Scientist: What stands out at this site is a tryptophan on a target helix, with a proline and a glutamate beside it. The target is a SiaC family regulatory phosphoprotein domain-containing protein from Cytophagales, and the binder is a nanobody. Structures and outcomes alike are computed by a model; nothing here is measured. Residues are numbered sequentially along each chain.

Target sequence: MKSLLIEQSNDTPLISFDIEQNKFEIKGESYSDDANYFYEPVLEWLRRFLKNNQEPLTFNFYLVYFNTSSSSVFFQILEMLDKYNNEIPVEVNWYARPMDMDIYEEGEEFQNDFKSLPLNVKYKQSA

Starting nanobody: QVQLQESGGGLVQPGGSLRLSCAASGTKVSLNIMGWYRQAPGKERELVASIFVDGDAVYAESVEGRFTISRDNVKNTLYLQMNSLKPEDTAMYYCRDHQGKSWGQGTQVTVSS

Predicted complex (target, then binder):
């Protein structure tokens, strides 16, 4: 199974699921009206990966902005990770840009929804 | 402008095979994430298979092991080989350029019981 890379577009984020480096990232802006169709191959990739993987996983969100359709997809991703965490350790990191209270608070809402999942909500540090 | 033209649909008996084709222009199938979706009457359009830029593929669980997505980068064409067809595979099949958000017009696959 190969790592997944989807370059960002105007309204879709970078998707970088690097199996070799154990570095799974969704980064940027996600406000496409077609979010469900954009994310369906990503969700199927992740379902297949988690079904066959037996190693601990680190999953990072670096979001700048996202719409309601994308939020629903992120909830689905977190559901899959929460289920996987019942058997194999998962760490999720949710990064907001400095002073981005809206993204930070969205992370806290997910944290509250997934109390058993190690979901760490943080402000991103400067390079 | 991206244009996608599906072909290869038809009527087939259960257990039969079909090969769908999607001729692309205005995009390169080798440089984009390409996919096959389907829509049965009264249902939402759903993912069947997708091929990523590096050639790795994903499949809906309902077709895994029976369908194979592939591409010919020289002909700029996407394919779906459908084997062991079942009546529940009956649908309109659509080609999609994932990044360009473009759809083809569809090709009908009918599996008669």
């Amino acid at each position: 199974m190969k790592s997944l890379l989807i370059e960002q577009s105007n309204d879709t984020p970078l998707i970088s699921f690097d199996i070799e480096q154990n570095k799974f990232e969704i980064k940027g802006e996600s406000y496409s009206d077609d979010a469900n169709y954009f994310y369906e191959p990503v969700l199927e990739w992740l379902r297949r990966f988690l079904k066959n993987n037996q190693e601990p996983l680190t999953f990072n969100f670096y979001l700048v902005y996202f719409n309601t359709s994308s939020s629903s997809v992120f909830f689905q991703i977190l559901e899959m990770l929460d289920k996987y965490n019942n058997e194999i350790p998962v760490e999720v990191n949710w990064y907001a840009r400095p002073m981005d209270m809206d993204i930070y608070e969205e992370g806290e809402e997910f944290q509250n929804d997934f109390k058993s999942l190690p979901l760490n909500v943080k402000y991103k540090q400067s390079a | 402008q991206v244009q996608l033209q599906e072909s290869g649909g038809g009527l087939v008996q259960p257990g039969g095979s079909l090969r769908l084709s999607c001729a692309a222009s205005g995009t390169k199938v080798s440089l984009n994430i390409m996919g096959w979706y389907r829509q049965a009457p009264g249902k939402e359009r759903e993912l069947v298979a997708s091929i990523f830029v590096d050639g790795d593929a994903v499949y809906a669980e309902s077709v895994e092991g029976r369908f194979t997505i592939s591409r010919d980068n020289v002909k700029n064409t996407l394919y779906l080989q459908m084997n062991s067809l079942k009546p529940e595979d009956t649908a309109m099949y659509y080609c999609r350029d994932h990044q360009g958000k473009s759809w083809g017009q569809g090709t009908q696959v009918t599996v008669s019981s």

Scientist: That tryptophan is the target's Trp45, with Pro41 and Glu44 next to it. In the starting nanobody, Val58 in CDR2 packs against all three. Does Val58Ser make this binder a better binder?

Colleague: No, a far worse one, by prediction. Valine covers Pro41, Glu44 and Trp45, while the serine variant has no reliable modelled placement, so there are no new contacts to read. Serine's small, polar side chain probably gives up greasy surface that this patch favors. The parent stays as it is.

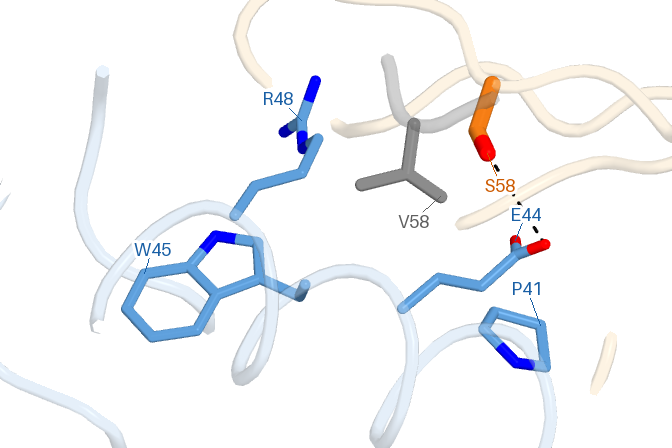
Val58Ser with target residues Pro41, Glu44, Trp45 and Arg48; the old side chain is gray, the new one orange and the target blue. Here and below, any dashes link polar atoms that lie close in one sampled model; the discussion ignores those that don't recur across predictions.

Scientist: Take the same valine and keep it greasy, only slightly larger. Does the Val58Ile variant enhance binding of the binder to the target?

Colleague: No, it is predicted to reduce binding, and by a large margin. Isoleucine could in principle cover the same three residues, but the model again fails to settle on a pose. Greasiness alone is evidently not enough; the extra bulk may fit poorly, though no contacts are available to show it. The parent is unchanged.

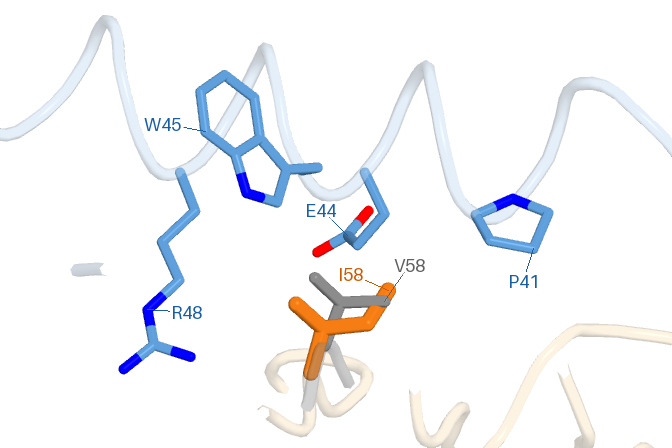
Val58Ile with target residues Pro41, Glu44, Trp45 and Arg48.

Scientist: Two edits together in CDR2 now: Phe52Leu and Ala57Pro. Phe52 packs on the target's Leu4, Pro41 and Trp45, and Ala57 makes a backbone hydrogen bond to Arg48. Does the pair leave binding intact?

Colleague: No, it impairs binding severely in the prediction. Neither new residue has a dependable position against the target. Leucine lacks phenylalanine's aromatic ring, which may matter beside Trp45, but this trial can't separate the two edits. The parent stands.

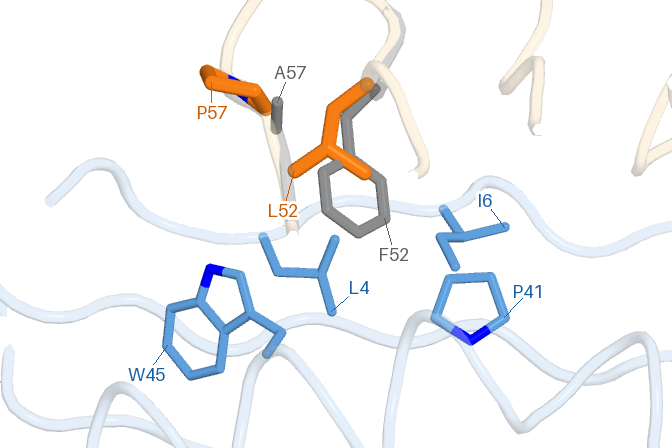
Phe52Leu and Ala57Pro with target residues Leu4, Ile6, Pro41 and Trp45.

Scientist: Asp54, also in CDR2, makes a backbone hydrogen bond to the target's Lys2. Choose one label for Asp54Gln: beneficial, detrimental, or neutral.

Colleague: Neutral, as predicted. Gln54 keeps the backbone bond to Lys2, which doesn't depend on the side chain's charge. Nearby, the binder's Asp56 loses its salt bridge with Arg48 in the model, yet the overall prediction hardly moves. The edit is not carried forward.

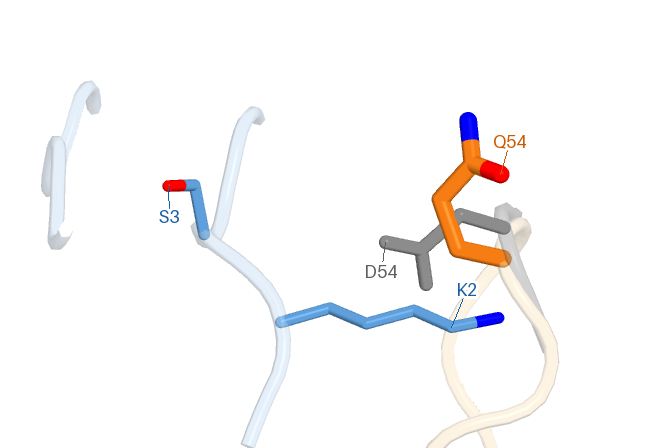
Asp54Gln with target residues Lys2 and Ser3.

Scientist: Back to Phe52, this time alone. Does Phe52Gln make this binder a better binder?

Colleague: No, it is predicted to be a far worse one. Phenylalanine's packing on Leu4, Pro41 and Trp45 is replaced by a polar side chain for which the model offers no trustworthy pose. The likely reason is that glutamine is a poor substitute for an aromatic ring on a largely greasy surface. The parent keeps Phe52.

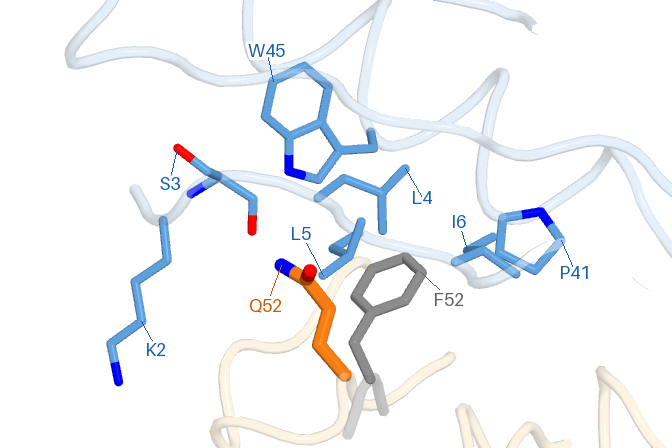
Phe52Gln with target residues Lys2, Ser3, Leu4, Leu5, Ile6, Pro41 and Trp45.

Scientist: The next trial pairs Asp54Asn with Tyr59Asn. Tyr59 sits at the far end of CDR2 and makes a backbone hydrogen bond to the target's Arg47. Does the double variant enhance binding of the binder to the target?

Colleague: Yes, it is predicted to enhance binding, and both edits enter the parent. Asn54 keeps the backbone bond to Lys2, also packs on that lysine, and adds a side-chain hydrogen bond to the backbone of Ser3. Asn59 loses the bond to Arg47 and only grazes Glu44 and Arg47. The new contacts at 54 may help, but the edits came together, so neither earns the credit alone.

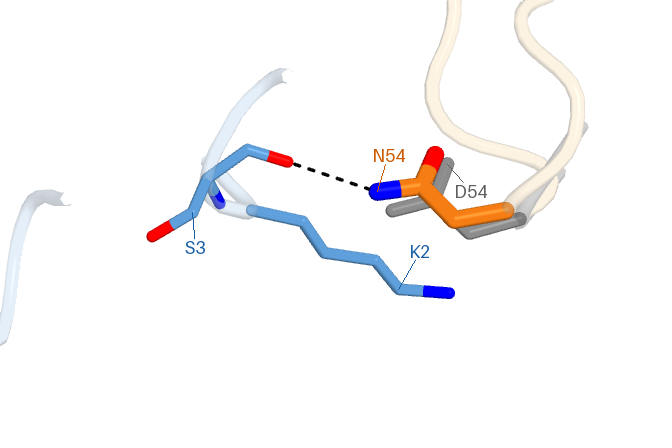
Asp54Asn with target residues Lys2 and Ser3.

Scientist: Ala57Pro can now be tried by itself, on the new parent. Does it leave binding intact?

Colleague: Yes, essentially untouched, according to the prediction. Pro57 keeps the backbone hydrogen bond to Arg48 that Ala57 makes, which is consistent with so small a change. The parent retains alanine.

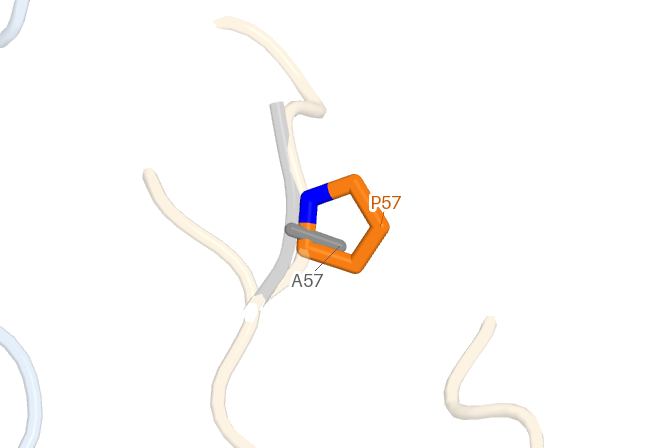
Ala57Pro, with no target residue close enough to be drawn.

Scientist: In CDR1, Ile33 packs on the target's Ile6. Choose one label for Ile33Val: beneficial, detrimental, or neutral.

Colleague: Beneficial, by prediction, and valine joins the parent. Val33 still packs on Ile6, greasy against greasy. Elsewhere, the binder's Arg96 gains packing on the target's Tyr37, while Glu61 loses packing on Arg47. Perhaps the slightly smaller side chain lets the loops settle better, but the contacts only hint at that.

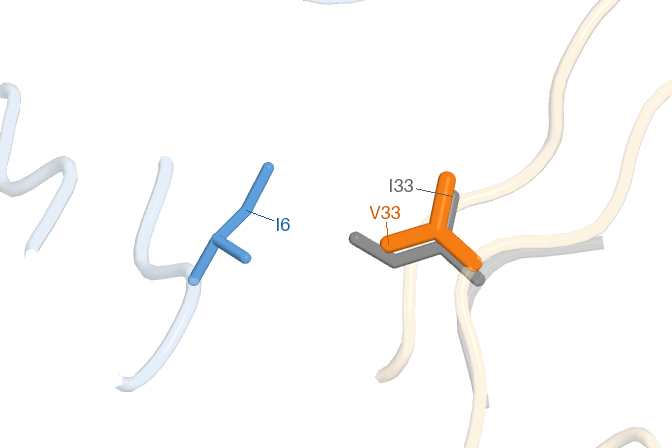
Ile33Val with target residue Ile6.

Scientist: Now CDR3. In this parent, His98 makes a side-chain hydrogen bond to the backbone of the target's Tyr37 and packs on Phe38 and Pro41. Does His98Tyr make this binder a better binder?

Colleague: No, a worse one, in the model's estimate. Tyr98 packs only on Pro41, dropping both the hydrogen bond and Phe38, and Arg96 loses its packing on Tyr37. The larger ring probably can't replace histidine's polar contact here. His98 stays in the parent.

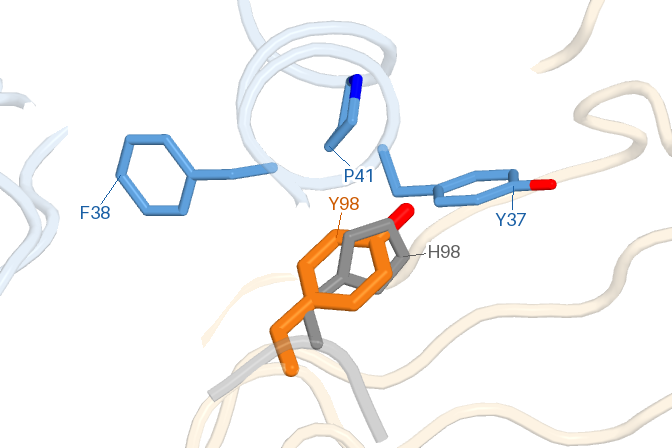
His98Tyr with target residues Tyr37, Phe38 and Pro41.

Scientist: The same position, with a compact polar side chain instead. Does the His98Asn variant enhance binding of the binder to the target?

Colleague: Yes, it enhances binding in the prediction, and Asn98 becomes part of the parent. It makes a side-chain hydrogen bond to the backbone of Phe38 and packs on that residue, while giving up Pro41. A small side chain that can still hydrogen-bond seems to suit this spot.

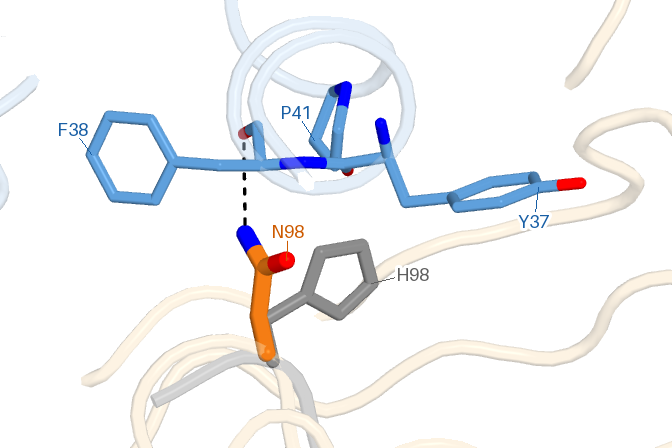
His98Asn with target residues Tyr37, Phe38 and Pro41.

Scientist: Asn59 has only light contact with the target's Glu44 and Arg47. Arginine would bring length and a positive charge. Does Asn59Arg leave binding intact?

Colleague: Yes, the predicted binding is about the same. Arg59 brushes Glu44 and no longer touches Arg47, and no salt bridge appears. With so little contact before or after, a small effect is unsurprising. The parent keeps Asn59.

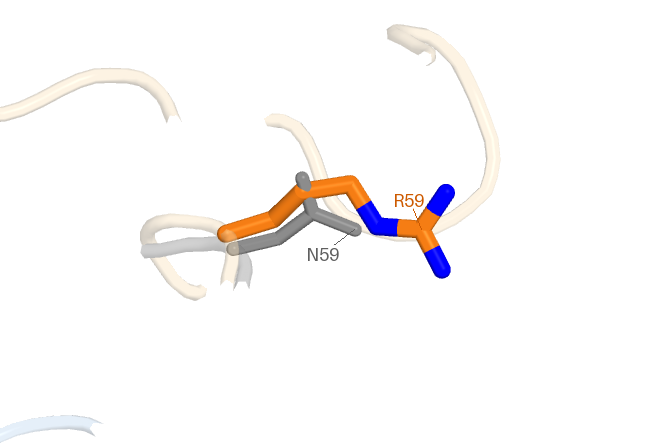
Asn59Arg, with no target residue close enough to be drawn.

Scientist: Another pair in CDR2: Asn54Met and Val58Pro. In this parent, Asn54 bonds to Lys2 and Ser3, and Val58 packs on Glu44 and Trp45. Choose one label for the pair: beneficial, detrimental, or neutral.

Colleague: Detrimental, and strongly so, as predicted. Met54 keeps the backbone bond to Lys2 and packs on it, but loses the side-chain bond to Ser3's backbone. Pro58 leaves Glu44 and Trp45 for Arg48. Asp56 gains a hydrogen bond to Trp45 but stops packing on Lys2. Losing valine's cover over Trp45 is a plausible cause, though the two edits can't be separated. The parent holds.

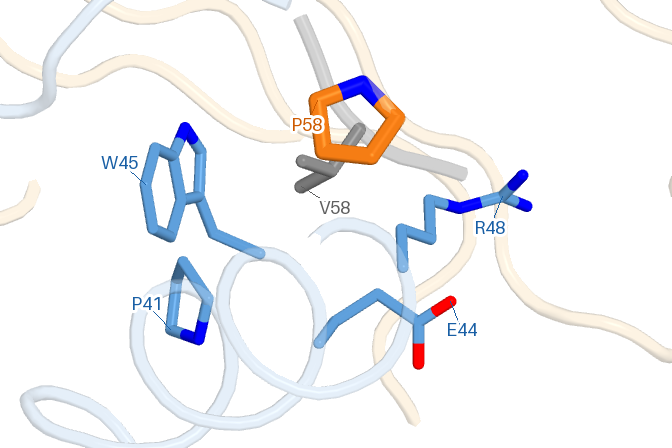
Val58Pro with target residues Pro41, Glu44, Trp45 and Arg48.

Scientist: Return to CDR3, where Asn98 holds Phe38. Does Asn98Phe make this binder a better binder?

Colleague: No, it is predicted to be a far worse one. Phe98 packs on the target's Tyr37 and Pro41 but can't make the side-chain hydrogen bond to Phe38's backbone. The binder's own Tyr37 picks up Glu40, and Gln99 bonds to the backbone of Glu7, yet Arg45 loses the target's Tyr37 and Ser50 loses Pro41. The bulky, nonpolar ring seems to disturb its neighbors. Asn98 remains.

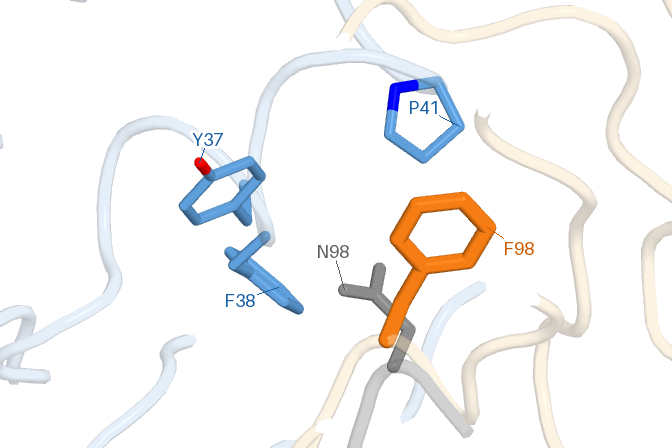
Asn98Phe with target residues Tyr37, Phe38 and Pro41.

Scientist: Ser50, at the start of CDR2, packs on Pro41. The next trial joins Ser50Thr with Val58Ser. Does this double variant enhance binding of the binder to the target?

Colleague: No, it reduces binding, by prediction. Thr50 still packs on Pro41. Ser58 gives up Glu44 and Trp45 and packs on Arg48, while Gln99 gains a bond to Glu7's backbone. The lost greasy contact at 58 is the likelier cause, since serine there also fares badly alone, but threonine's share is unknown. Neither edit is kept.

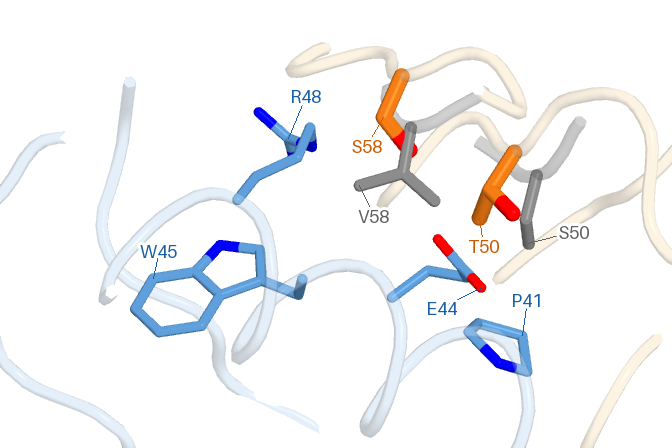
Val58Ser and Ser50Thr with target residues Pro41, Glu44, Trp45 and Arg48.

Scientist: Asp56 in CDR2 holds Lys2 and forms a salt bridge with Arg48. Pair Asp56Gly with Asn98Tyr: does that leave binding intact?

Colleague: No, it impairs binding badly in the prediction. Gly56 has no side chain to hold Arg48 and only skims Lys2. Tyr98 packs on the target's Tyr37 and Pro41 but loses the bond to Phe38. Arg45 and Arg96 both lose the target's Tyr37, outweighing new contacts from the binder's Tyr37 to Glu40 and from Val58 to Pro41. Either edit could be responsible, so the parent stays.

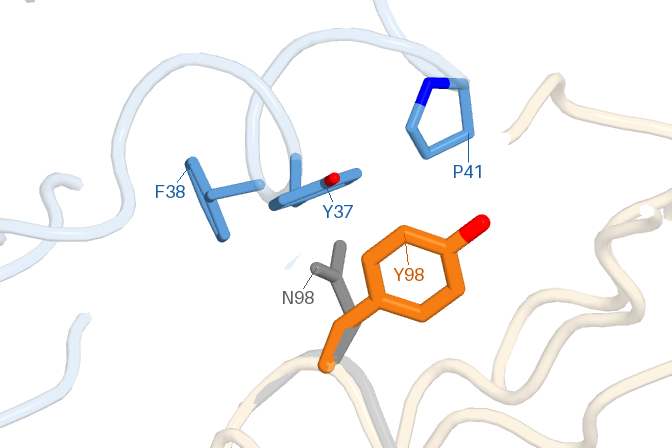
Asn98Tyr with target residues Tyr37, Phe38 and Pro41.

Scientist: One more greasy side chain at 58. Choose one label for Val58Leu: beneficial, detrimental, or neutral.

Colleague: Detrimental, according to the prediction. Leu58 still packs on Glu44 and Trp45, Asn59 gains a backbone bond to Arg48, and Gln99 packs on Ile6. The contacts therefore don't explain the loss; leucine's extra size is only a guess. Val58 stays.

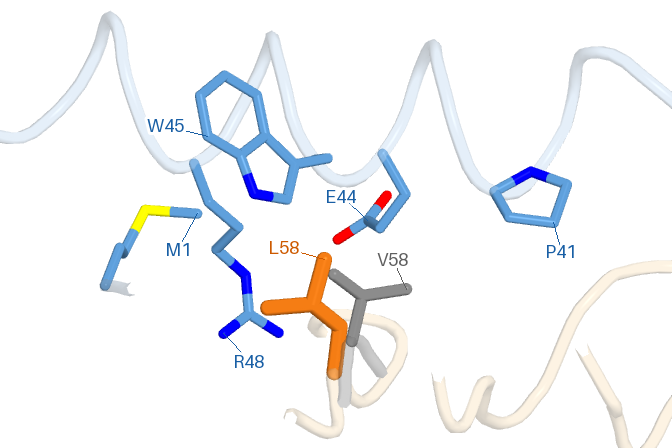
Val58Leu with target residues Met1, Pro41, Glu44, Trp45 and Arg48.

Scientist: Val33 now packs on Ile6 and Pro41. Does Val33Gln make this binder a better binder?

Colleague: No, a worse one, as modelled. Gln33 has only faint contact with Ile6 and Pro41, and Asn98 loses both its bond to Phe38 and its packing there. Val58 gains Pro41. A polar side chain is probably a poor match for greasy Ile6. The parent keeps valine.

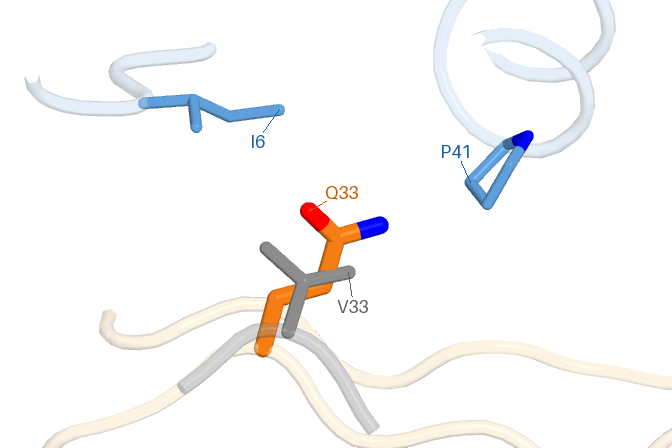
Val33Gln with target residues Ile6 and Pro41.

Scientist: Then Ser50Asn with Ala57Ile, again both in CDR2. Does the pair enhance binding of the binder to the target?

Colleague: No, it is predicted to reduce binding. Asn50 still packs on Pro41, but Ile57 has no lasting contact and the backbone bond to Arg48 is gone. That loss may contribute, though the edits aren't separated. The parent is unchanged.

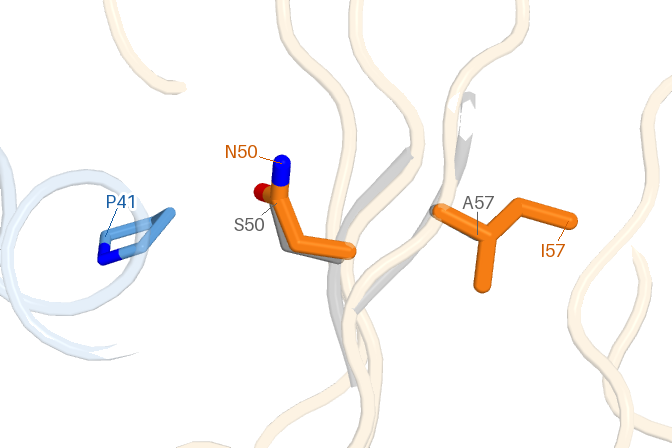
Ser50Asn and Ala57Ile with target residue Pro41.

Scientist: Which design is the overall best?

Colleague: The one formed when His98Asn joined the parent. It carries Ile33Val, Asp54Asn, Tyr59Asn and His98Asn, and is predicted to bind far better than the start.

Best design: QVQLQESGGGLVQPGGSLRLSCAASGTKVSLNVMGWYRQAPGKERELVASIFVNGDAVNAESVEGRFTISRDNVKNTLYLQMNSLKPEDTAMYYCRDNQGKSWGQGTQVTVSS

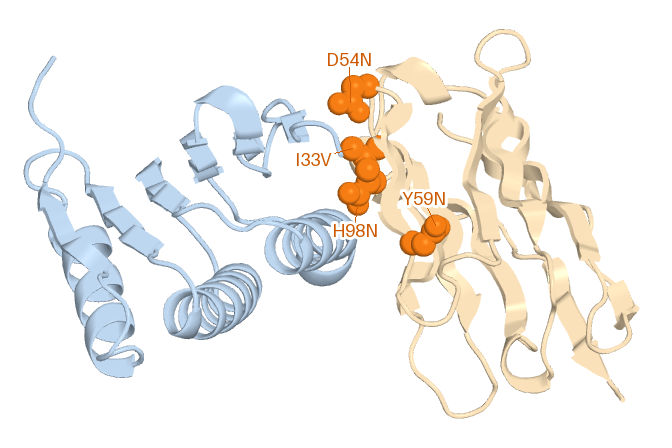
The whole complex, with the target in pale blue, the binder in pale orange and the side chains that differ from the start as orange spheres.

Scientist: What does this target want from a binder?

Colleague: The predictions favor valine at 58, against Glu44 and Trp45: serine, isoleucine and leucine each do worse alone. They favor an aromatic at 52, where glutamine fails alone and leucine fails alongside Pro57. At 33 they favor a compact greasy residue facing Ile6, with valine ahead of isoleucine and glutamine. At 98 they favor small, polar asparagine reaching Phe38's backbone, and bulky aromatics are best avoided.

At 54, asparagine looks useful beside Lys2 and Ser3, but it arrived with Asn59. Position 59 itself seems tolerant of arginine. Position 57 accepts proline, and keeping its backbone bond to Arg48 looks sensible. Acidic Asp56 suits Lys2 and Arg48, though its loss is tested only alongside Tyr98, and Ser50 is never tested alone. Arg96 and Lys101 pair with the target's acidic Asp34 and Asp11, while framework Tyr37, Arg45, Leu47 and Trp103 cover the target's Tyr37, Glu40 and Pro41. None of those six is varied here, so keeping them is the cautious choice, not a tested rule.